Scientist: The target is tRNA (Cytosine34-2-O-)-methyltransferase from Bastillevirus: MAGRDEIKNLTWQEAKEYMRRGKIVRHDSWSGYQNLWIMTGSEIAKQFSWGFGEMVGEPYIQDTYVYQDKKNRIHFGKKPPKSLRKDNDWIVCGTWTDKR

The starting nanobody, numbered sequentially rather than by an antibody scheme, is: QVQLVESGGGLVQAGGSLRLSCAASGRTNDAWIMGWFRQAPGKERESVAAILLALGLTHYADSVKGRFTISRDNSKNTVYLQMNSLKPEDTAVYYCAARRVFGAPPSFEWPYWGQGTQVTVSS

In silico complex, binder last:
């Protein structure tokens, strides 16, 4: 039963909607550090600005999935396997913020 | 934790080309930005080019656009700087640097630097 502290039993479409609103999700079958979220193109552009000394203005950078694997490694642009996108076992497990 | 080793510097005539390489070792992670910086004698270090390794996105200083190209070989953890149409003003020590995309404090520091490789462009 989903309560106010845990949002679970989401379809992939619902999980995407939560990620668009700044949430971090995981699949129920995942363990350890495995998480998924969306990083906006604007935030990716800001990463170039930090420490390089110029703002990057072109071309437009698309919003990108960010996957954290079991070993705490970060992967850009990967969707989950199709098998995980067919069920309703997705869980909100945090909020992505740019506080650091 | 991460070590960077540059190679490919040297002496070249104006109008010529050189290709610099930067091999990275240490933790493997797709969420790195790698960059090239240069410092001429008596001048401040300046940025040259950067690449986000995971997506291949690049950025260049205006002074080198159209002449220099940064590229990557993620299977070898190596980035390259192809420098064409070299000018005497490009003479400098070139440094490879790396930083993470996530988890860094809001700081403009690049925590990992190579030892540098000299590029000298004679007229």

Colleague: Every structure and effect here comes from computational prediction, not measurement.

Scientist: After D30->Q/P106->I/F108->D, how well does the nanobody bind?

Colleague: About as well as before, by prediction, so the starting design stays our reference. In CDR3, F108 lies against target S49 and W50, and aspartate keeps the W50 contact. Binder positions 30 and 106 at most graze the target, before or after.

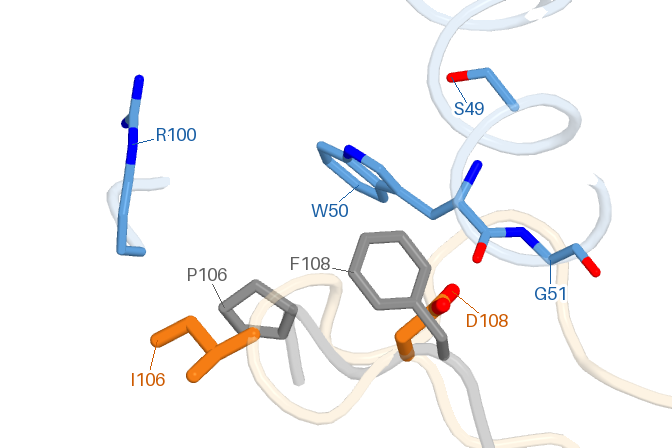
F108->D and P106->I near target S49, W50 and R100, with old side chains gray, new ones orange and target residues blue. Only one of the repeated predictions is pictured each time, with dashes for its possible hydrogen bonds; the discussion ignores those that don't recur across predictions.

Scientist: Where does I51->K/P106->L/F108->S land relative to the reference?

Colleague: On par in the prediction, so it is not kept. I51 in CDR2 only brushes target F48, but the variant cannot be placed reliably, leaving its new contacts unknown.

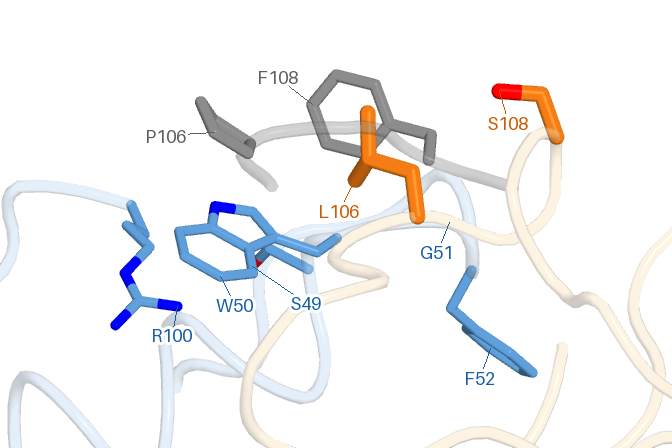
P106->L and F108->S laid onto the reference pose, near target S49, W50 and R100.

Scientist: Is binding diminished with I33->V/L57->Y/V101->F?

Colleague: No, it is predicted to be greatly enhanced, and this becomes the reference. In CDR3, V101 contacts only target Q47. Phenylalanine keeps that contact and its backbone hydrogen bond while reaching target M39, I44, F48 and F76. V33 in CDR1 retains target F48 but loses Q47, and Y57 in CDR2 trades target F48 for I61. Filling a hydrophobic pocket with the new ring at 101 is a plausible explanation, though the substitutions arrive together.

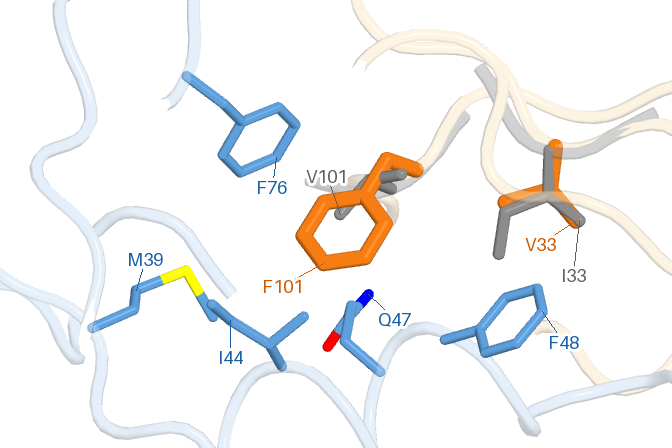
V101->F and I33->V with target M39, I44, Q47, F48 and F76.

Scientist: Is A50->I/F102->T/W110->H a gain or a loss?

Colleague: A predicted loss. I50 in CDR2 adds contacts, but in CDR3, small, polar threonine gives up F102's packing against target W37, M39, V66 and I74. Histidine loses W110's hydrogen bond to the target's G51 backbone, and the binder shifts position.

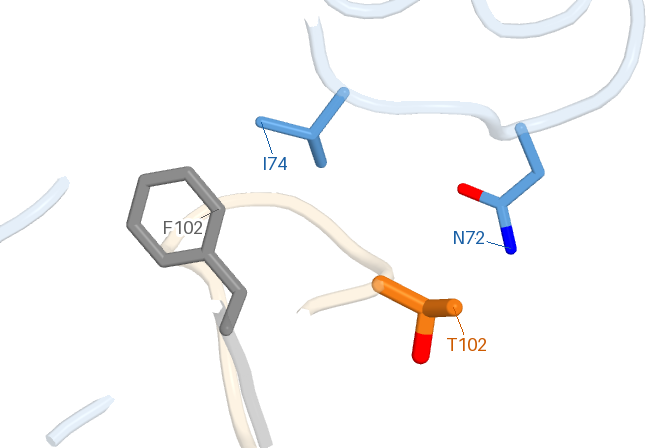
F102->T near target N72 and I74, with the old binder laid onto the new pose.

Scientist: With V33->L/L52->I/F108->Y, does the binder become less sticky?

Colleague: Yes, less sticky in the model. Binder residues 33 and 52 still meet target F48, but Y108 leaves target W50, and binder R99 loses hydrogen bonds to the backbone of both. Reshaping the packing may disturb that arginine.

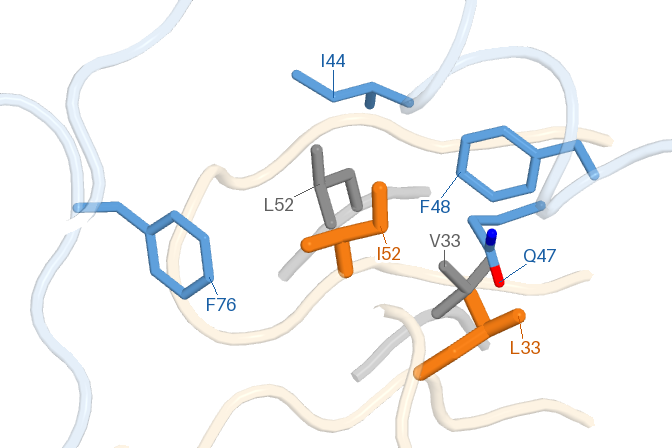
L52->I and V33->L beside target I44, Q47, F48 and F76.

Scientist: How well does it bind after N29->G?

Colleague: About as well as before, the model suggests, and the reference stands. Either residue at this CDR1 position merely skims target R73, so the side chain seems to contribute little.

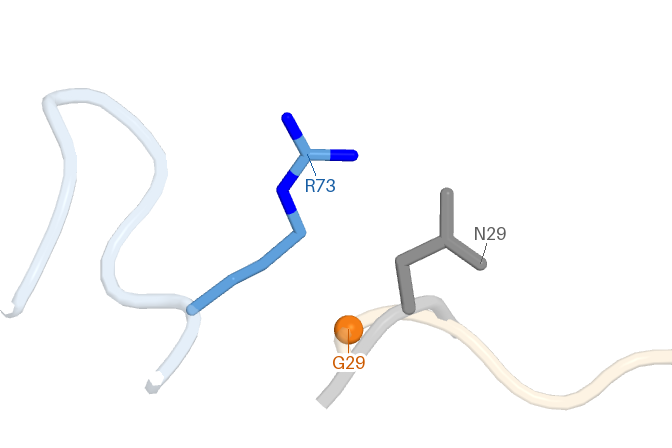
N29->G beside target R73.

Scientist: Where does N29->F/Y57->I/F101->I land?

Colleague: Below the reference, by prediction. F29 makes no lasting contact and I57 adds target F48. I101 keeps target Q47 and F76 but loses M39, I44, F48 and the hydrogen bond, suggesting that hydrophobicity alone cannot replace the ring.

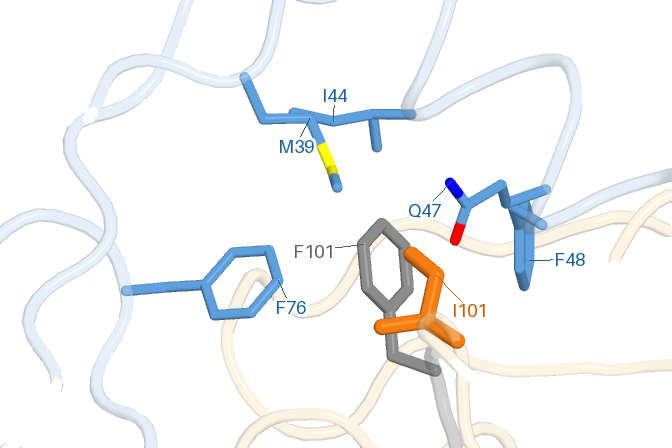
F101->I among target M39, I44, Q47, F48 and F76.

Scientist: Does L55->Y diminish binding?

Colleague: Yes, predicted binding falls sharply. Both side chains at this CDR2 position rest on target T64 and F76, so local contacts don't explain it. Elsewhere, binder F101 loses its hydrogen bond to target Q47, and binder W110 leaves target F52, perhaps because the bulkier tyrosine alters the fit.

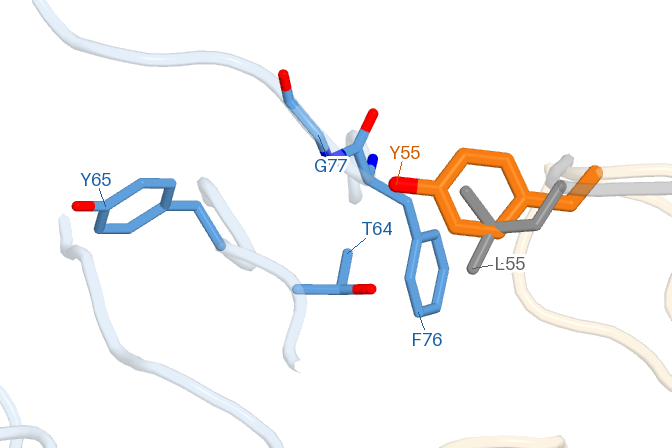
L55->Y next to target T64 and F76.

Scientist: Is F102->L/A104->R/W110->Y a gain or a loss?

Colleague: A loss, as modelled. L102 makes a backbone hydrogen bond to target Q47 but abandons the hydrophobic patch around target W37. R104 finds no stable partner, and Y110 keeps target F52 while losing the bond to G51.

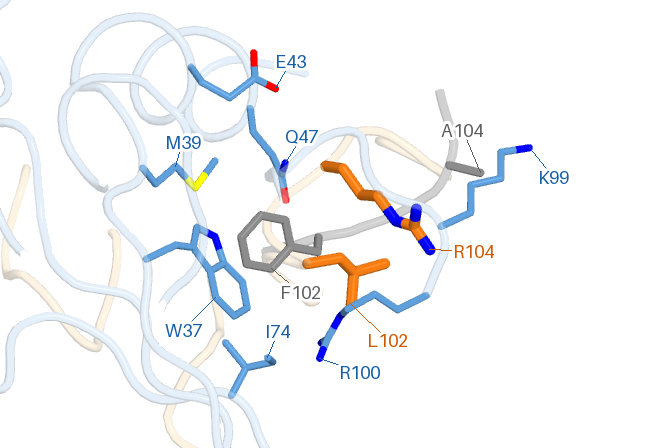
F102->L and A104->R near target W37, M39, Q47 and I74.

Scientist: Does F102->I alone make the binder less sticky?

Colleague: Yes, that is the prediction. Isoleucine meets target F76 instead of W37, M39, V66 and I74, and neighbouring binder F101 loses its bond to target Q47. This isolates position 102, where a flat ring appears to fit better than a branched chain.

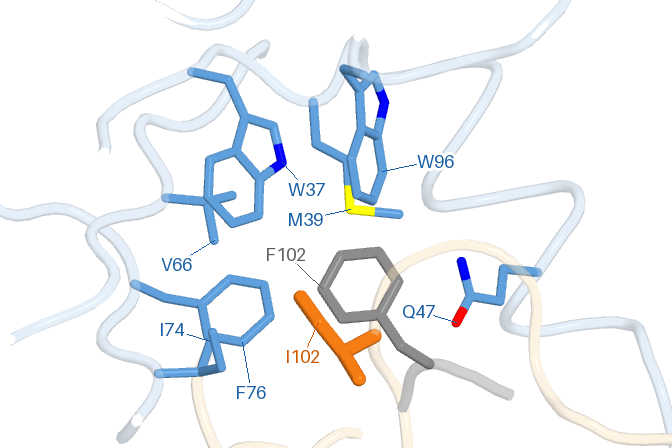
F102->I with target W37, M39, V66, I74 and F76.

Scientist: After V33->A/R99->S/P105->N, how well does it bind?

Colleague: Far less well, according to the model. R99 in CDR3 hydrogen-bonds to the target backbone at Q47, F48 and W50. Serine, presumably too short, loses all of that. A33 hardly reaches target F48, residue 105 remains without a partner, and the binder moves.

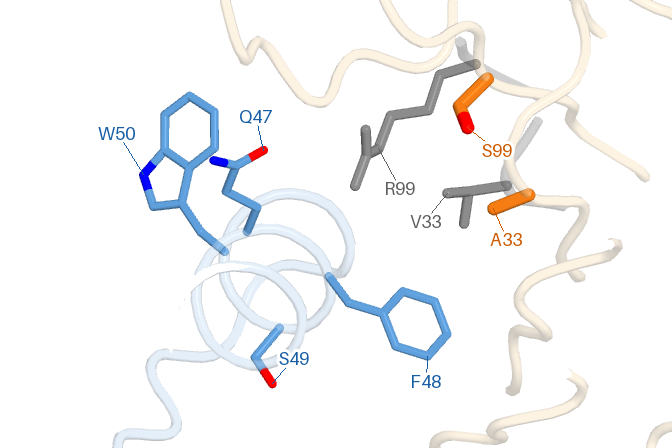
R99->S and V33->A beside target Q47, F48, S49 and W50.

Scientist: Where does A50->L land relative to the reference?

Colleague: Above it in the prediction, making this the new reference. Leucine keeps alanine's contacts with target F48 and F52 and adds S49, probably filling spare room. Binder F102 also gains target K99, although binder R99 and W110 each give up some contact.

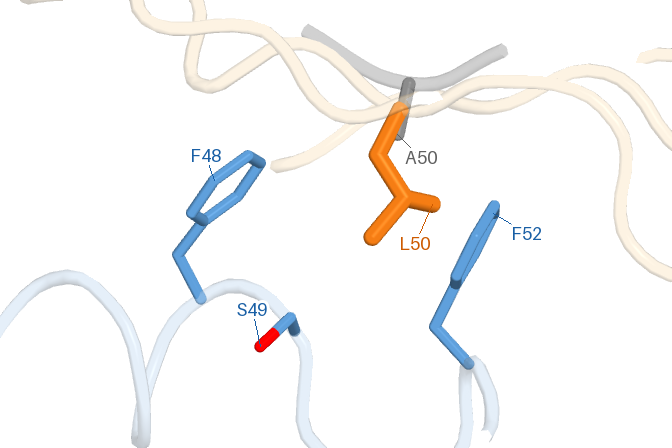
A50->L against target F48, S49 and F52.

Scientist: Is binding diminished with N29->E/F101->L/F102->L?

Colleague: Yes, it is expected to weaken. E29 settles against the oppositely charged target R73, but L101 loses target M39, I44 and the Q47 hydrogen bond, while L102 retains only target M39 and I74. The leucines apparently cover too little of the hydrophobic surface.

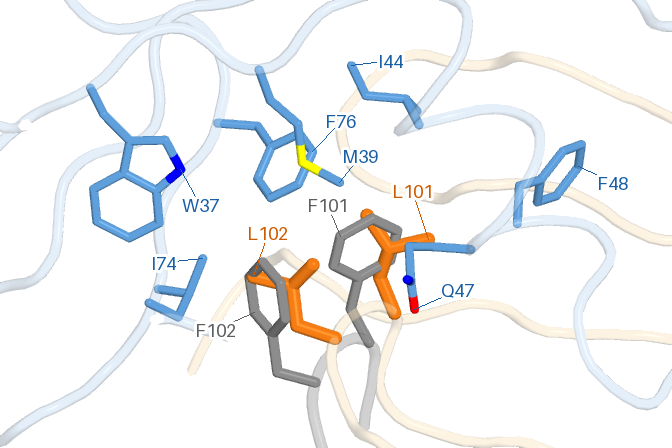
F102->L and F101->L among target W37, M39, I44, F48 and I74.

Scientist: Is F102->R a gain or a loss?

Colleague: A large predicted loss. The ring's packing, including against target W37, M39, I74 and W96, disappears, and arginine makes just a backbone hydrogen bond to target Q47. Burying a charge in this patch is probably costly.

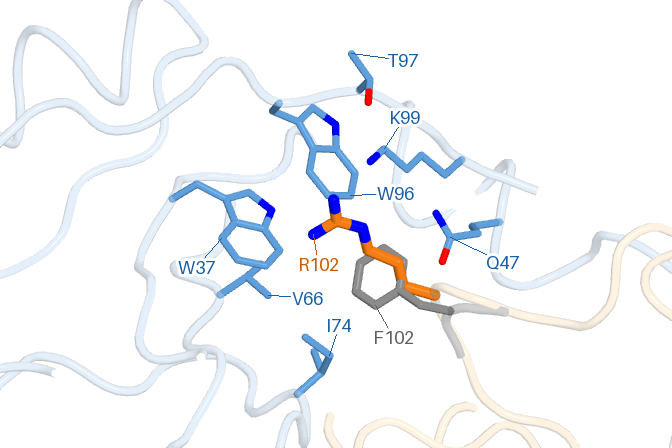
F102->R near target W37, Q47, I74 and W96.

Scientist: With A31->L/F101->Y/S107->M, does the binder become less sticky?

Colleague: Yes, much less by prediction, and its position on the target is uncertain. In the reference, A31 in CDR1 sits against target I74 and F76, while binder S107 has no stable contact. Crowding at 31 or a buried hydroxyl at 101 could be responsible, but that is conjecture.

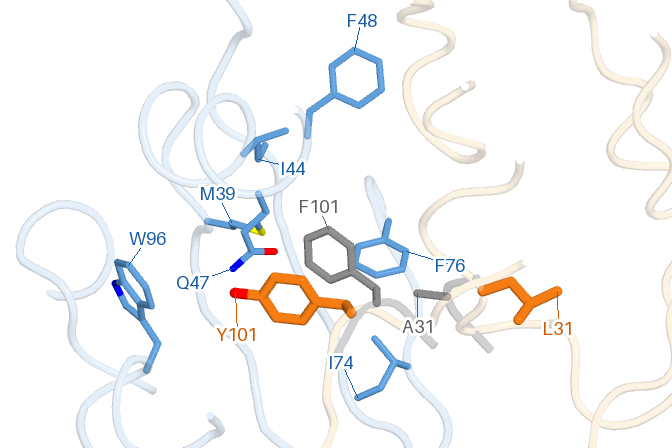
F101->Y and A31->L with target M39, I44, F48, I74 and F76.

Scientist: How well does it bind after Y57->L/P105->D/F108->G?

Colleague: Better than before, the model suggests, so this becomes the reference. Restoring L57 exchanges target I61 and Q62 for F48. In CDR3, D105 gains a backbone hydrogen bond to target W50, G108 loses most of the ring's packing on target W50 and G51, and binder G103 pairs backbones with target K99. Removing proline and adding glycine may let the loop settle, though no substitution is isolated.

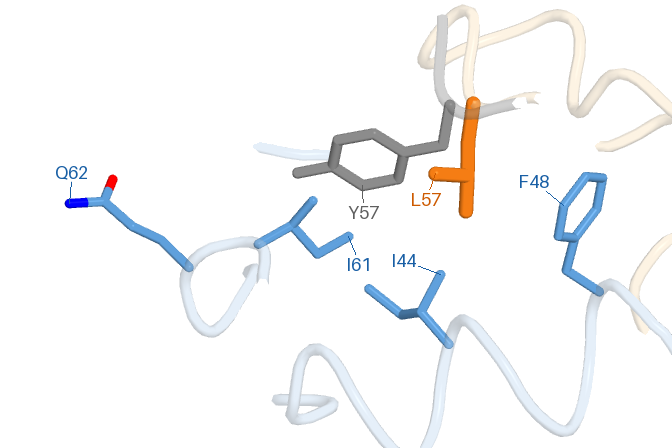
Y57->L near target F48, I61 and Q62.

Scientist: Where does T28->V/L57->V/F102->H land?

Colleague: Far below the reference, as computed. V28 in CDR1 loses a glancing contact with target R73, and V57 keeps target F48 and adds I61. H102 leaves the hydrophobic patch, perhaps because its ring is too polar, and binder F101 and G103 lose their backbone bonds to the target.

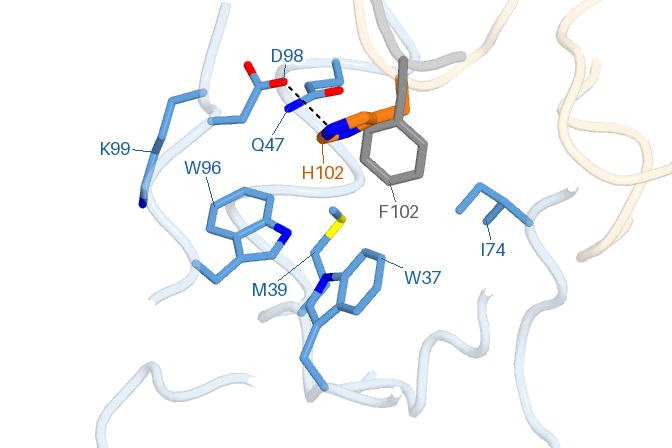
F102->H near target W37, M39, Q47, I74 and W96.

Scientist: Which design is best overall?

Colleague: The one carrying I33->V/A50->L/V101->F/P105->D/F108->G. It is predicted to bind far better than the start, with a confidently modelled interface: QVQLVESGGGLVQAGGSLRLSCAASGRTNDAWVMGWFRQAPGKERESVALILLALGLTHYADSVKGRFTISRDNSKNTVYLQMNSLKPEDTAVYYCAARRFFGADPSGEWPYWGQGTQVTVSS

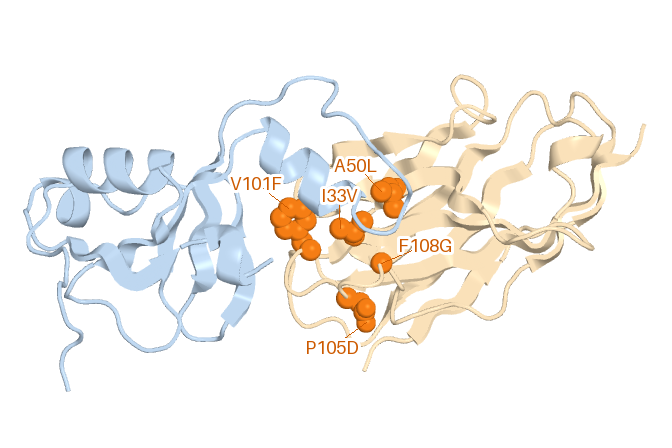
The final complex, with the target pale blue, the binder pale orange and side chains that differ from the start as orange spheres.

Scientist: What does this target want from a binder?

Colleague: The predictions favor phenylalanine at both 101 and 102 in CDR3. F101 fits among target M39, I44, F48 and F76, while F102 covers the patch around target W37, V66, I74 and W96. They also favor aliphatic packing nearby, with V33, L50, L52 and L57 on target F48 and L55 on target F76. Hydrogen bonds largely involve backbone: binder R99 reaches target Q47, F48 and W50, binder W110 reaches target G51, and binder residues 103 to 105 engage target K99, R100 and W50. Binder positions 29, 106 and 108 appear more tolerant.

The clearest things to avoid are isoleucine or arginine at 102 and tyrosine at 55. Every design replacing R99, F101 or W110 is also predicted to bind less well, though each carries other substitutions too.